Mutants of a minibinder designed against a TrmH family RNA methyltransferase

The target is a TrmH family RNA methyltransferase from Rikenellaceae.

Target sequence: MLTKAEIKRIRSLGDKAGRQAEGLFAAEGEKLVGELLASGLAVRGVYRTGENVTAAEMGRISFLKTPTPVLAVAEIPSFPAAEPGDGGLCLALDDVQDPGNVGTIIRLADWFGVRDVYCSPATADCWSPTGVQATMGAVLRVRVPYA

Starting binder sequence: MKLLELAKKGKSFTVETDPSKAEVSAEEVEIDGQKYAEINLTINGEKYEILFPLDEEGELEPDRPYISARKKKDDTVVLYEWKDGELKKEVLKR

Predicted complex (target, then binder):
Amino acid sequence: MLTKAEIKRIRSLGDKAGRQAEGLFAAEGEKLVGELLASGLAVRGVYRTGENVTAAEMGRISFLKTPTPVLAVAEIPSFPAAEPGDGGLCLALDDVQDPGNVGTIIRLADWFGVRDVYCSPATADCWSPTGVQATMGAVLRVRVPYA
Amino acid sequence: MKLLELAKKGKSFTVETDPSKAEVSAEEVEIDGQKYAEINLTINGEKYEILFPLDEEGELEPDRPYISARKKKDDTVVLYEWKDGELKKEVLKR
Repeated sequence: MLTKAEIKRIRSLGDKAGRQAEGLFAAEGEKLVGELLASGLAVRGVYRTGENVTAAEMGRISFLKTPTPVLAVAEIPSFPAAEPGDGGLCLALDDVQDPGNVGTIIRLADWFGVRDVYCSPATADCWSPTGVQATMGAVLRVRVPYA
Repeated sequence: MKLLELAKKGKSFTVETDPSKAEVSAEEVEIDGQKYAEINLTINGEKYEILFPLDEEGELEPDRPYISARKKKDDTVVLYEWKDGELKKEVLKR
């Protein structure tokens, strides 16, 4: 069962200001949430239809047109913009404004073995619900500092 | 170590993401006497290019940070390099 305050907090994660104010992001779907739980990131809540939320409550908090049975809220990791020390491949995103495309590029970077993806300030927030979904878990393995 | 092999073989492939897909091709190019592995991406009709500098033997340069990705829109390419603790942007014309 979710309170009105909890719903408002989770919904606020759809906007960059809300994510920054809370330091949190949302991830949805069995596969992505499973990877999140195994990742070592600090998970603040897991919401499952028929366990701790109703279908109606899931419909209110989900960012997907068709909600999945599970949504998780976790802390956004902090990555200082620093020169990589270990000689790994790096990538810079220059003003990539579509969050889905940002997430797709991060997924490809992960596939190529890129450890650091440096995003310009004008590049879309990879922690948006659309961005996180588009990485298909890669955002949990690749460092994504904004400089 | 797929990146260099893809660039030297000129391969392309498709990567699915939710809800989109990316078409990826790779090739070796030379710009102003410097060799690069160029990765071209097409995502939802938008084109991006990524350049990784190569040394004289055609290998990735581990001592030179190689950072470049942008929406492809003209005859320029964008490189980012770490210099003296700062990430610096350079725009080159093909």

Every structure and outcome described here is a computational prediction, and none is a measurement.

The first mutant is Y66->I, in the binder's fifth strand, where the tyrosine only grazes target C90 and L91. Predicted affinity is essentially unchanged. The isoleucine rests against both residues and binder S68 reaches target A92, but the closer fit brings no clear benefit, and the starting design is kept.

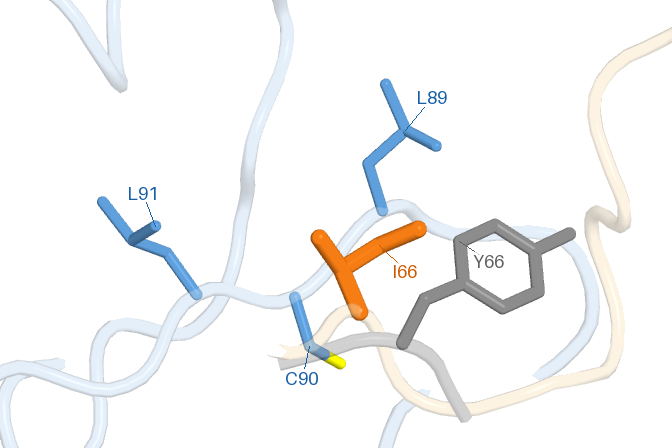
Y66->I near target L89, C90 and L91, with the old side chain gray, the new one orange and target residues blue. The close-ups each come from a single predicted structure, whose polar contacts are dashed; the text goes by what most predictions agree on, which may be fewer bonds.

Y80->N changes a sixth-strand tyrosine that lies against target A92 and D94 and hydrogen-bonds to D94. The calculation is indifferent, and the mutation is not kept. Asparagine retains only A92, binder A69 loses its contacts with target L91 and D94, and binder D18 gains a hydrogen bond to target Q133. The tyrosine's bond appears dispensable.

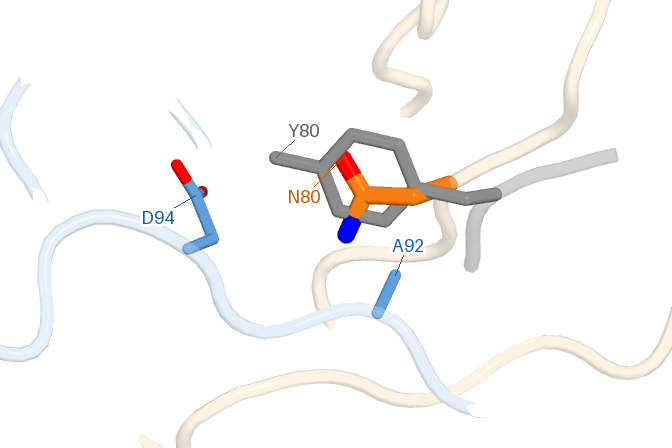
Y80->N beside target A92 and D94.

In Y48->S + A69->M, the fourth-strand tyrosine touches target V96, N101 and I105 and hydrogen-bonds to N101, while the fifth-strand alanine touches target L91 and pairs through its backbone with A92 and D94. The pair is disfavored by the calculation. No reliable binding arrangement emerges. Serine may leave a cavity, or methionine may crowd the paired strands.

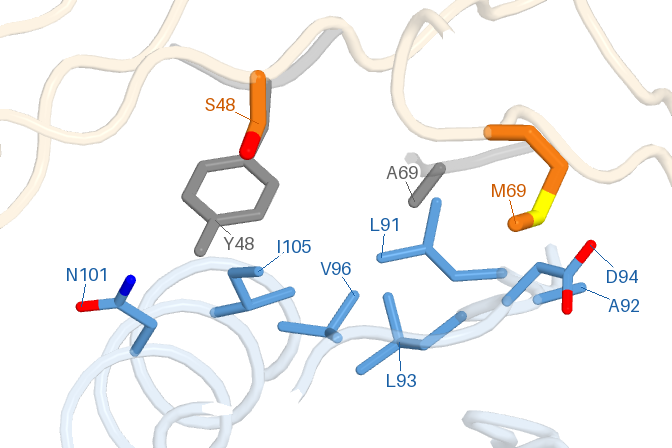
Y48->S + A69->M with target L91 to D94, V96, N101 and I105.

I39->V shortens a third-strand side chain that meets target F112. Predicted affinity stays level. Valine still reaches the ring and binder P62 picks up target G87, so either branched residue seems adequate. The starting design remains the best so far.

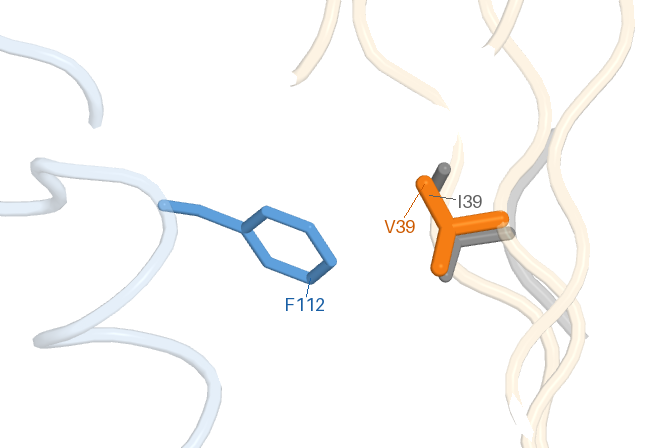
I39->V beside target F112.

G85->A alters a binder loop residue with no persistent target contact. There is no predicted gain or loss, and it is set aside. The alanine also stays clear of the target, which probably explains the result.

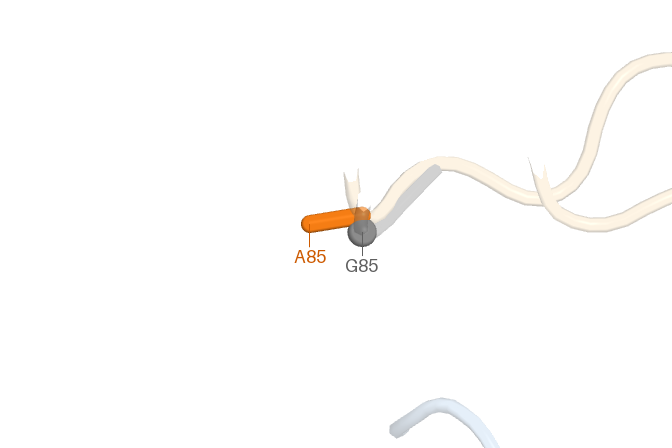
G85->A, with no target residue near enough to draw.

The next mutant is T17->A + D18->P + E57->K. First-strand T17 hydrogen-bonds to target T104 and touches T104 and R107. Of the binder's two loop residues, D18 brushes target Q133, A134 and M136, and E57 has no lasting partner. Predicted affinity is about the same, and nothing is carried forward. Alanine keeps a nonpolar contact with T104, proline skims R107, lysine remains unengaged, and binder A69 loses target L91. The threonine's hydrogen bond seems unnecessary here, unless the other mutations compensate.

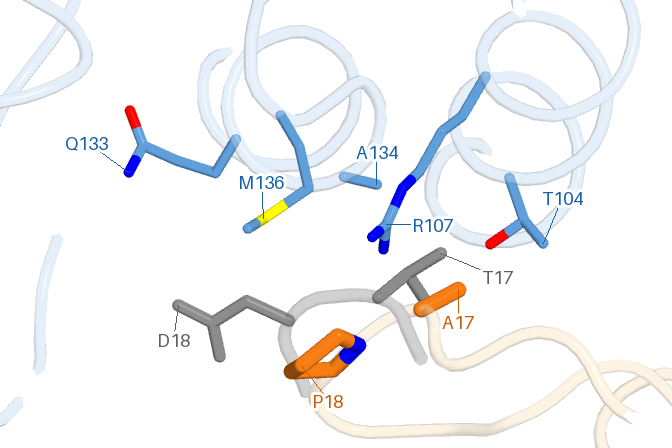
T17->A + D18->P near target T104, R107, Q133, A134 and M136.

K2->Y + I43->L + Y80->R spans three sites. First-helix K2 leans on target W111, third-strand I43 on target N101, T104 and I105, and Y80 on target A92 and D94. The result is a predicted loss. The binder cannot be placed with confidence, so no contacts are available to explain it or to single out a mutation.

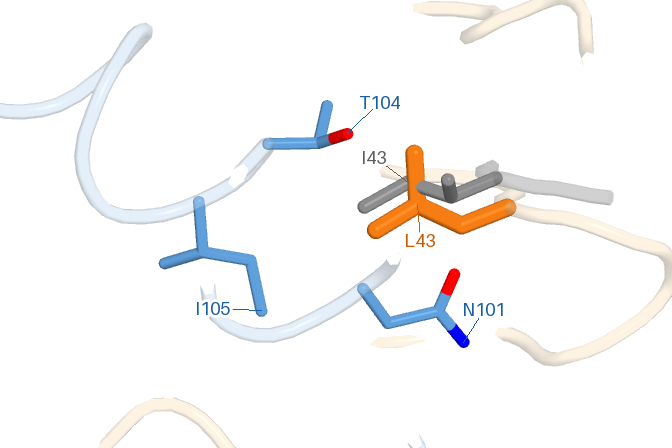
I43->L beside target N101, T104 and I105.

In V15->L + I39->V + I67->P, first-strand V15 touches target L108 and W111, I39 touches target F112, and fifth-strand I67 touches target C90 and L91. Predicted affinity is higher, making this the best design so far. Leucine lies against R107 and L108, valine keeps F112, and proline contacts L91 and makes a backbone hydrogen bond with target A92. Binder T17 gains a bond to the backbone of target A134, and binder Y66 and S68 reach target P84 and A92 respectively, while binder N44 loses its bond to target N101. Since I39->V was neutral alone, the gain plausibly comes from leucine's longer reach, proline's restraint of the strand, or both.

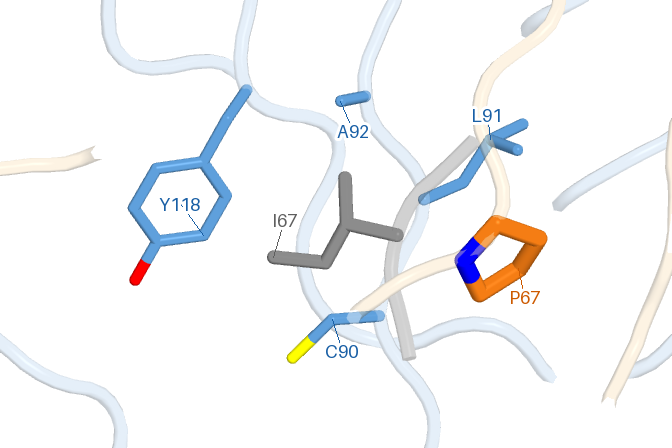
I67->P with target C90, L91, A92 and Y118.

A69->G removes a methyl group that now touches target I105, from a residue whose backbone bonds to target A92. The calculation shows no preference, and alanine stays. Glycine pairs with both A92 and D94 of the target, though binder S68 loses A92. Backbone pairing may matter more here than the methyl group.

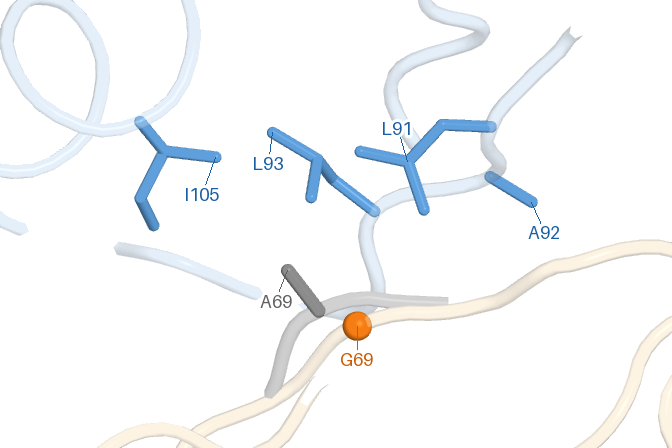
A69->G near target L91, A92, L93 and I105.

L3->M + V24->I + Y48->F alters first-helix L3, which touches target F112, second-strand V24, which touches target L108, and Y48, which lies against target V96 and I105 and hydrogen-bonds to N101. Predicted affinity is lower. All three keep their neighbors, and binder M1 reaches F112, but phenylalanine cannot bond to N101. Binder E46 also sits near the like charge of target D98, and the bond from binder T17 to target A134 disappears. The missing hydroxyl is a plausible cause, though it is not isolated.

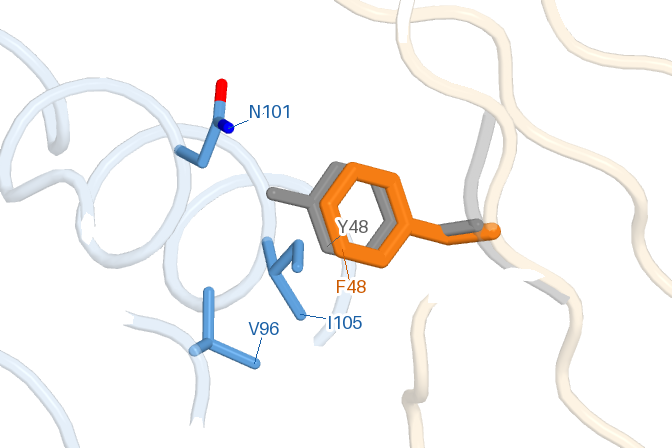
Y48->F beside target V96, N101 and I105.

P67->I restores the original residue in place of the proline that touches target L91 and bonds to A92. This reversal is disfavored by the calculation. Isoleucine keeps the backbone bond but loses L91. Binder F52 shifts from target L89 to V114, binder S68 loses A92, and binder T17 loses target A134. Proline therefore contributes, perhaps by shaping the strand so that other residues seat well.

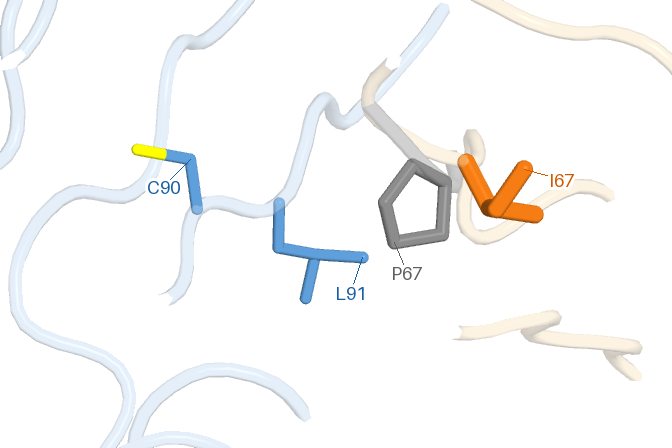
P67->I beside target C90 and L91.

L6->V + S68->V changes a first-helix leucine touching target F112 and a fifth-strand serine touching target A92. Predicted affinity hardly moves, and neither is adopted. V68 keeps A92, while V6 no longer steadily reaches the target. Other binder residues around F112 may make up for it.

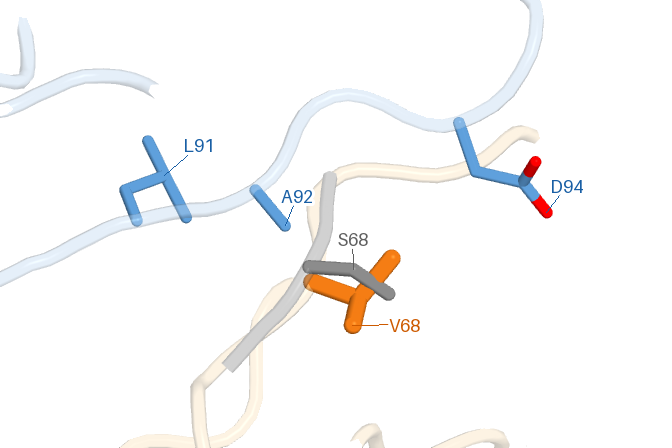
S68->V near target L91, A92 and D94.

W82->D replaces a sixth-strand tryptophan that spreads over target loop residues A82, E83 and P84. The predicted loss is large. No dependable complex is obtained. Aspartate probably fails because it removes a broad ring surface and brings a negative charge close to E83.

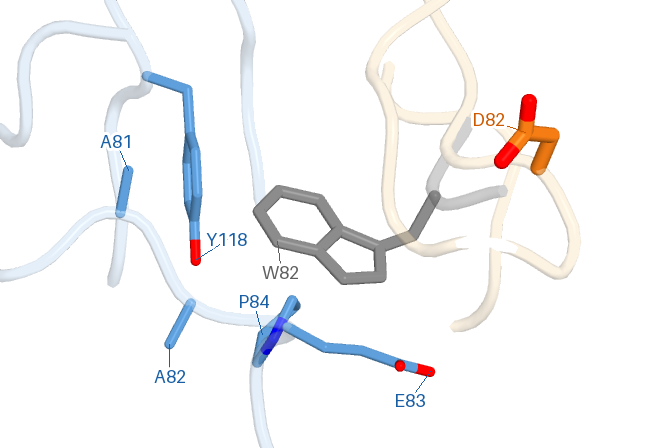
W82->D, laid onto the earlier design's pose, with target A81 to P84 and Y118.

In E16->K + I43->L + I50->K, first-strand E16 makes a backbone hydrogen bond to target R107, I43 touches target N101 and T104, and fourth-strand I50 touches target L91. Predicted affinity is far lower. The binder's position becomes uncertain. Lysine could be repelled by R107 at position 16 or buried against L91 at position 50. I43->L has now appeared in two disfavored mutants, but never alone.

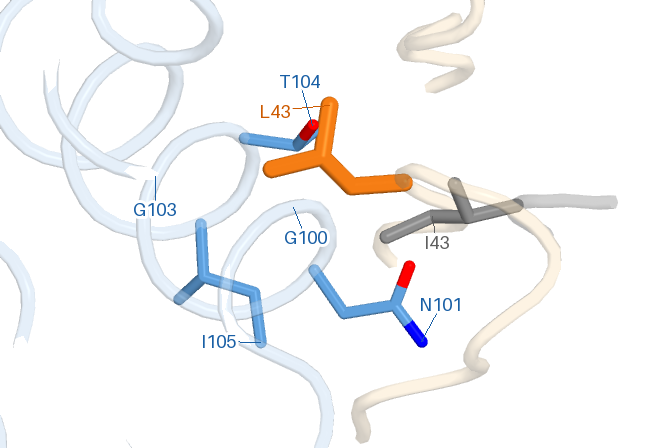
I43->L, laid onto the earlier design's pose, with target G100, N101, G103, T104 and I105.

Y80->N is next made in the current background, where the tyrosine still touches target A92 and hydrogen-bonds to D94. It is favored by the calculation and becomes the best design so far. Asparagine only brushes A92. Binder Y66 moves from target P84 to L91 and A92, while binder P67 loses L91 and binder S68 loses A92. The contacts do not clearly explain the gain, but the earlier neutral result suggests that it depends on the intervening mutations.

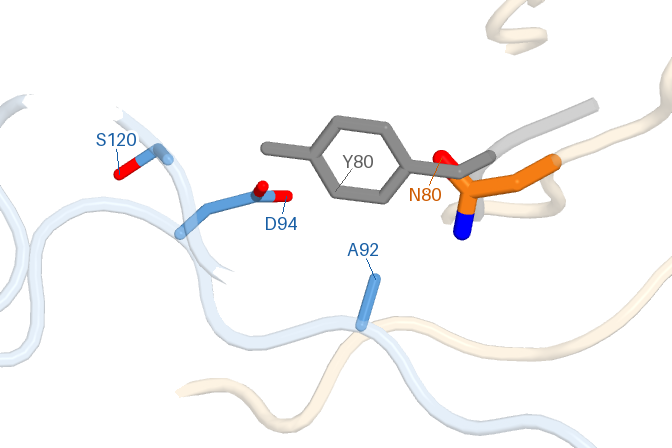
Y80->N near target A92, D94 and S120.

D18->S + Y66->I changes the loop aspartate, now against target M136, and the tyrosine, now against target C90, L91, A92 and Y118. The outcome is a predicted gain, and both are carried forward. Serine meets target Q133, and isoleucine keeps C90, L91 and Y118. Binder W82 and L87 gain Y118 and binder A69 gains target I105, while binder L6 loses target W111 and binder P62 loses target G88. The smaller isoleucine may let its neighbors close around Y118, but it was neutral in the starting design, and serine may contribute.

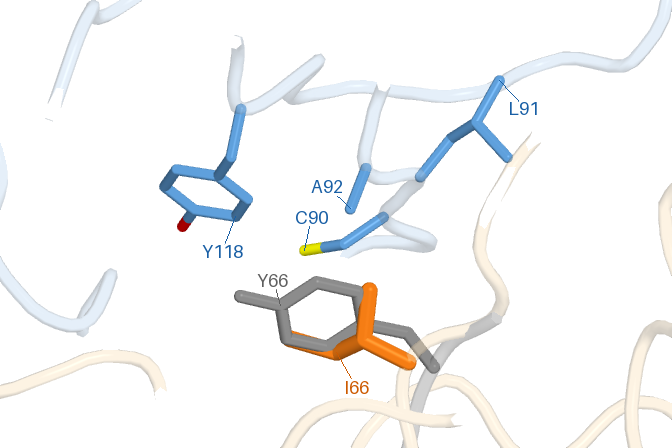
Y66->I with target C90, L91, A92 and Y118.

E16->F + P67->I changes two residues that hydrogen-bond through their backbones, to target R107 and A92 respectively. The calculation strongly disfavors the pair. Phenylalanine keeps the R107 bond, but isoleucine only skims target L91 and A92. Binder T17 and N80 gain R107 and A92 respectively, while binder T17, F52 and A69 lose target A134, L89 and I105 respectively. The A134 and L89 losses echo P67->I alone, suggesting that removing proline is again partly responsible. The phenylalanine's share is unknown.

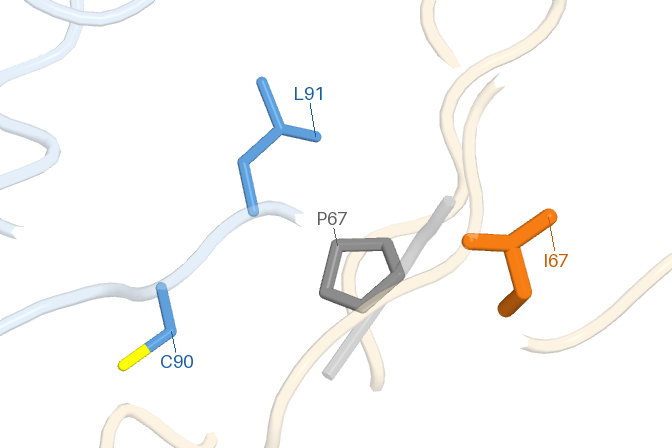
P67->I beside target C90 and L91.

The best design overall carries V15->L + D18->S + I39->V + Y66->I + I67->P + Y80->N. Its predicted affinity is far higher than that of the starting design, and its interface is modelled with confidence.

Final binder sequence: MKLLELAKKGKSFTLETSPSKAEVSAEEVEIDGQKYAEVNLTINGEKYEILFPLDEEGELEPDRPIPSARKKKDDTVVLNEWKDGELKKEVLKR

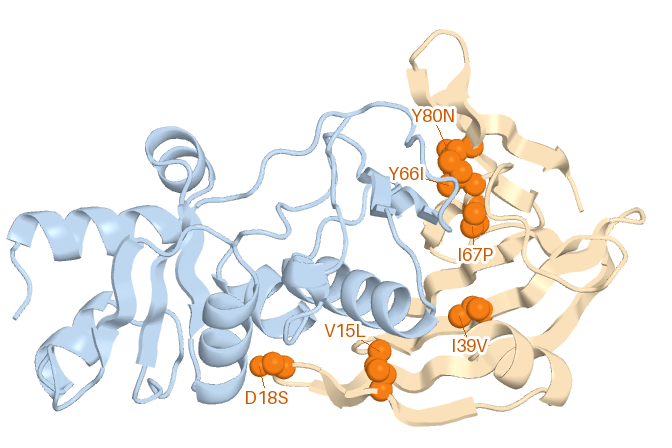
The final complex, with the target pale blue, the binder pale orange and side chains that differ from the start as orange spheres.

The predictions favor a binder that pairs its backbone with the target strand at A92 and covers the nonpolar surfaces on either side. Along that strand they favor proline at binder position 67, a small residue at 69, and hydrophobic side chains at 50, 52 and 66 over target L89 to L91. Binder W82 supplies a broad ring for target A81 to P84 and Y118. In the improved background, asparagine is preferred to tyrosine at 80, and binder K89 forms a salt bridge with target D94.

Against the target helix, mostly nonpolar binder residues at 3, 13, 15, 24, 39, 41 and 43 cover the face running from T104 to F112. Binder Y48 offers both a ring for target V96 and I105 and a hydroxyl for N101, while binder E16 and T17 add hydrogen bonds at the edge.

The clearest changes to avoid are aspartate at 82 and isoleucine in place of P67, each disfavored alone. Removing the hydroxyl or ring at 48, enlarging 69, placing leucine at 43 or lysine at 50, and replacing E16 also warrant caution, although these were disfavored only in combinations.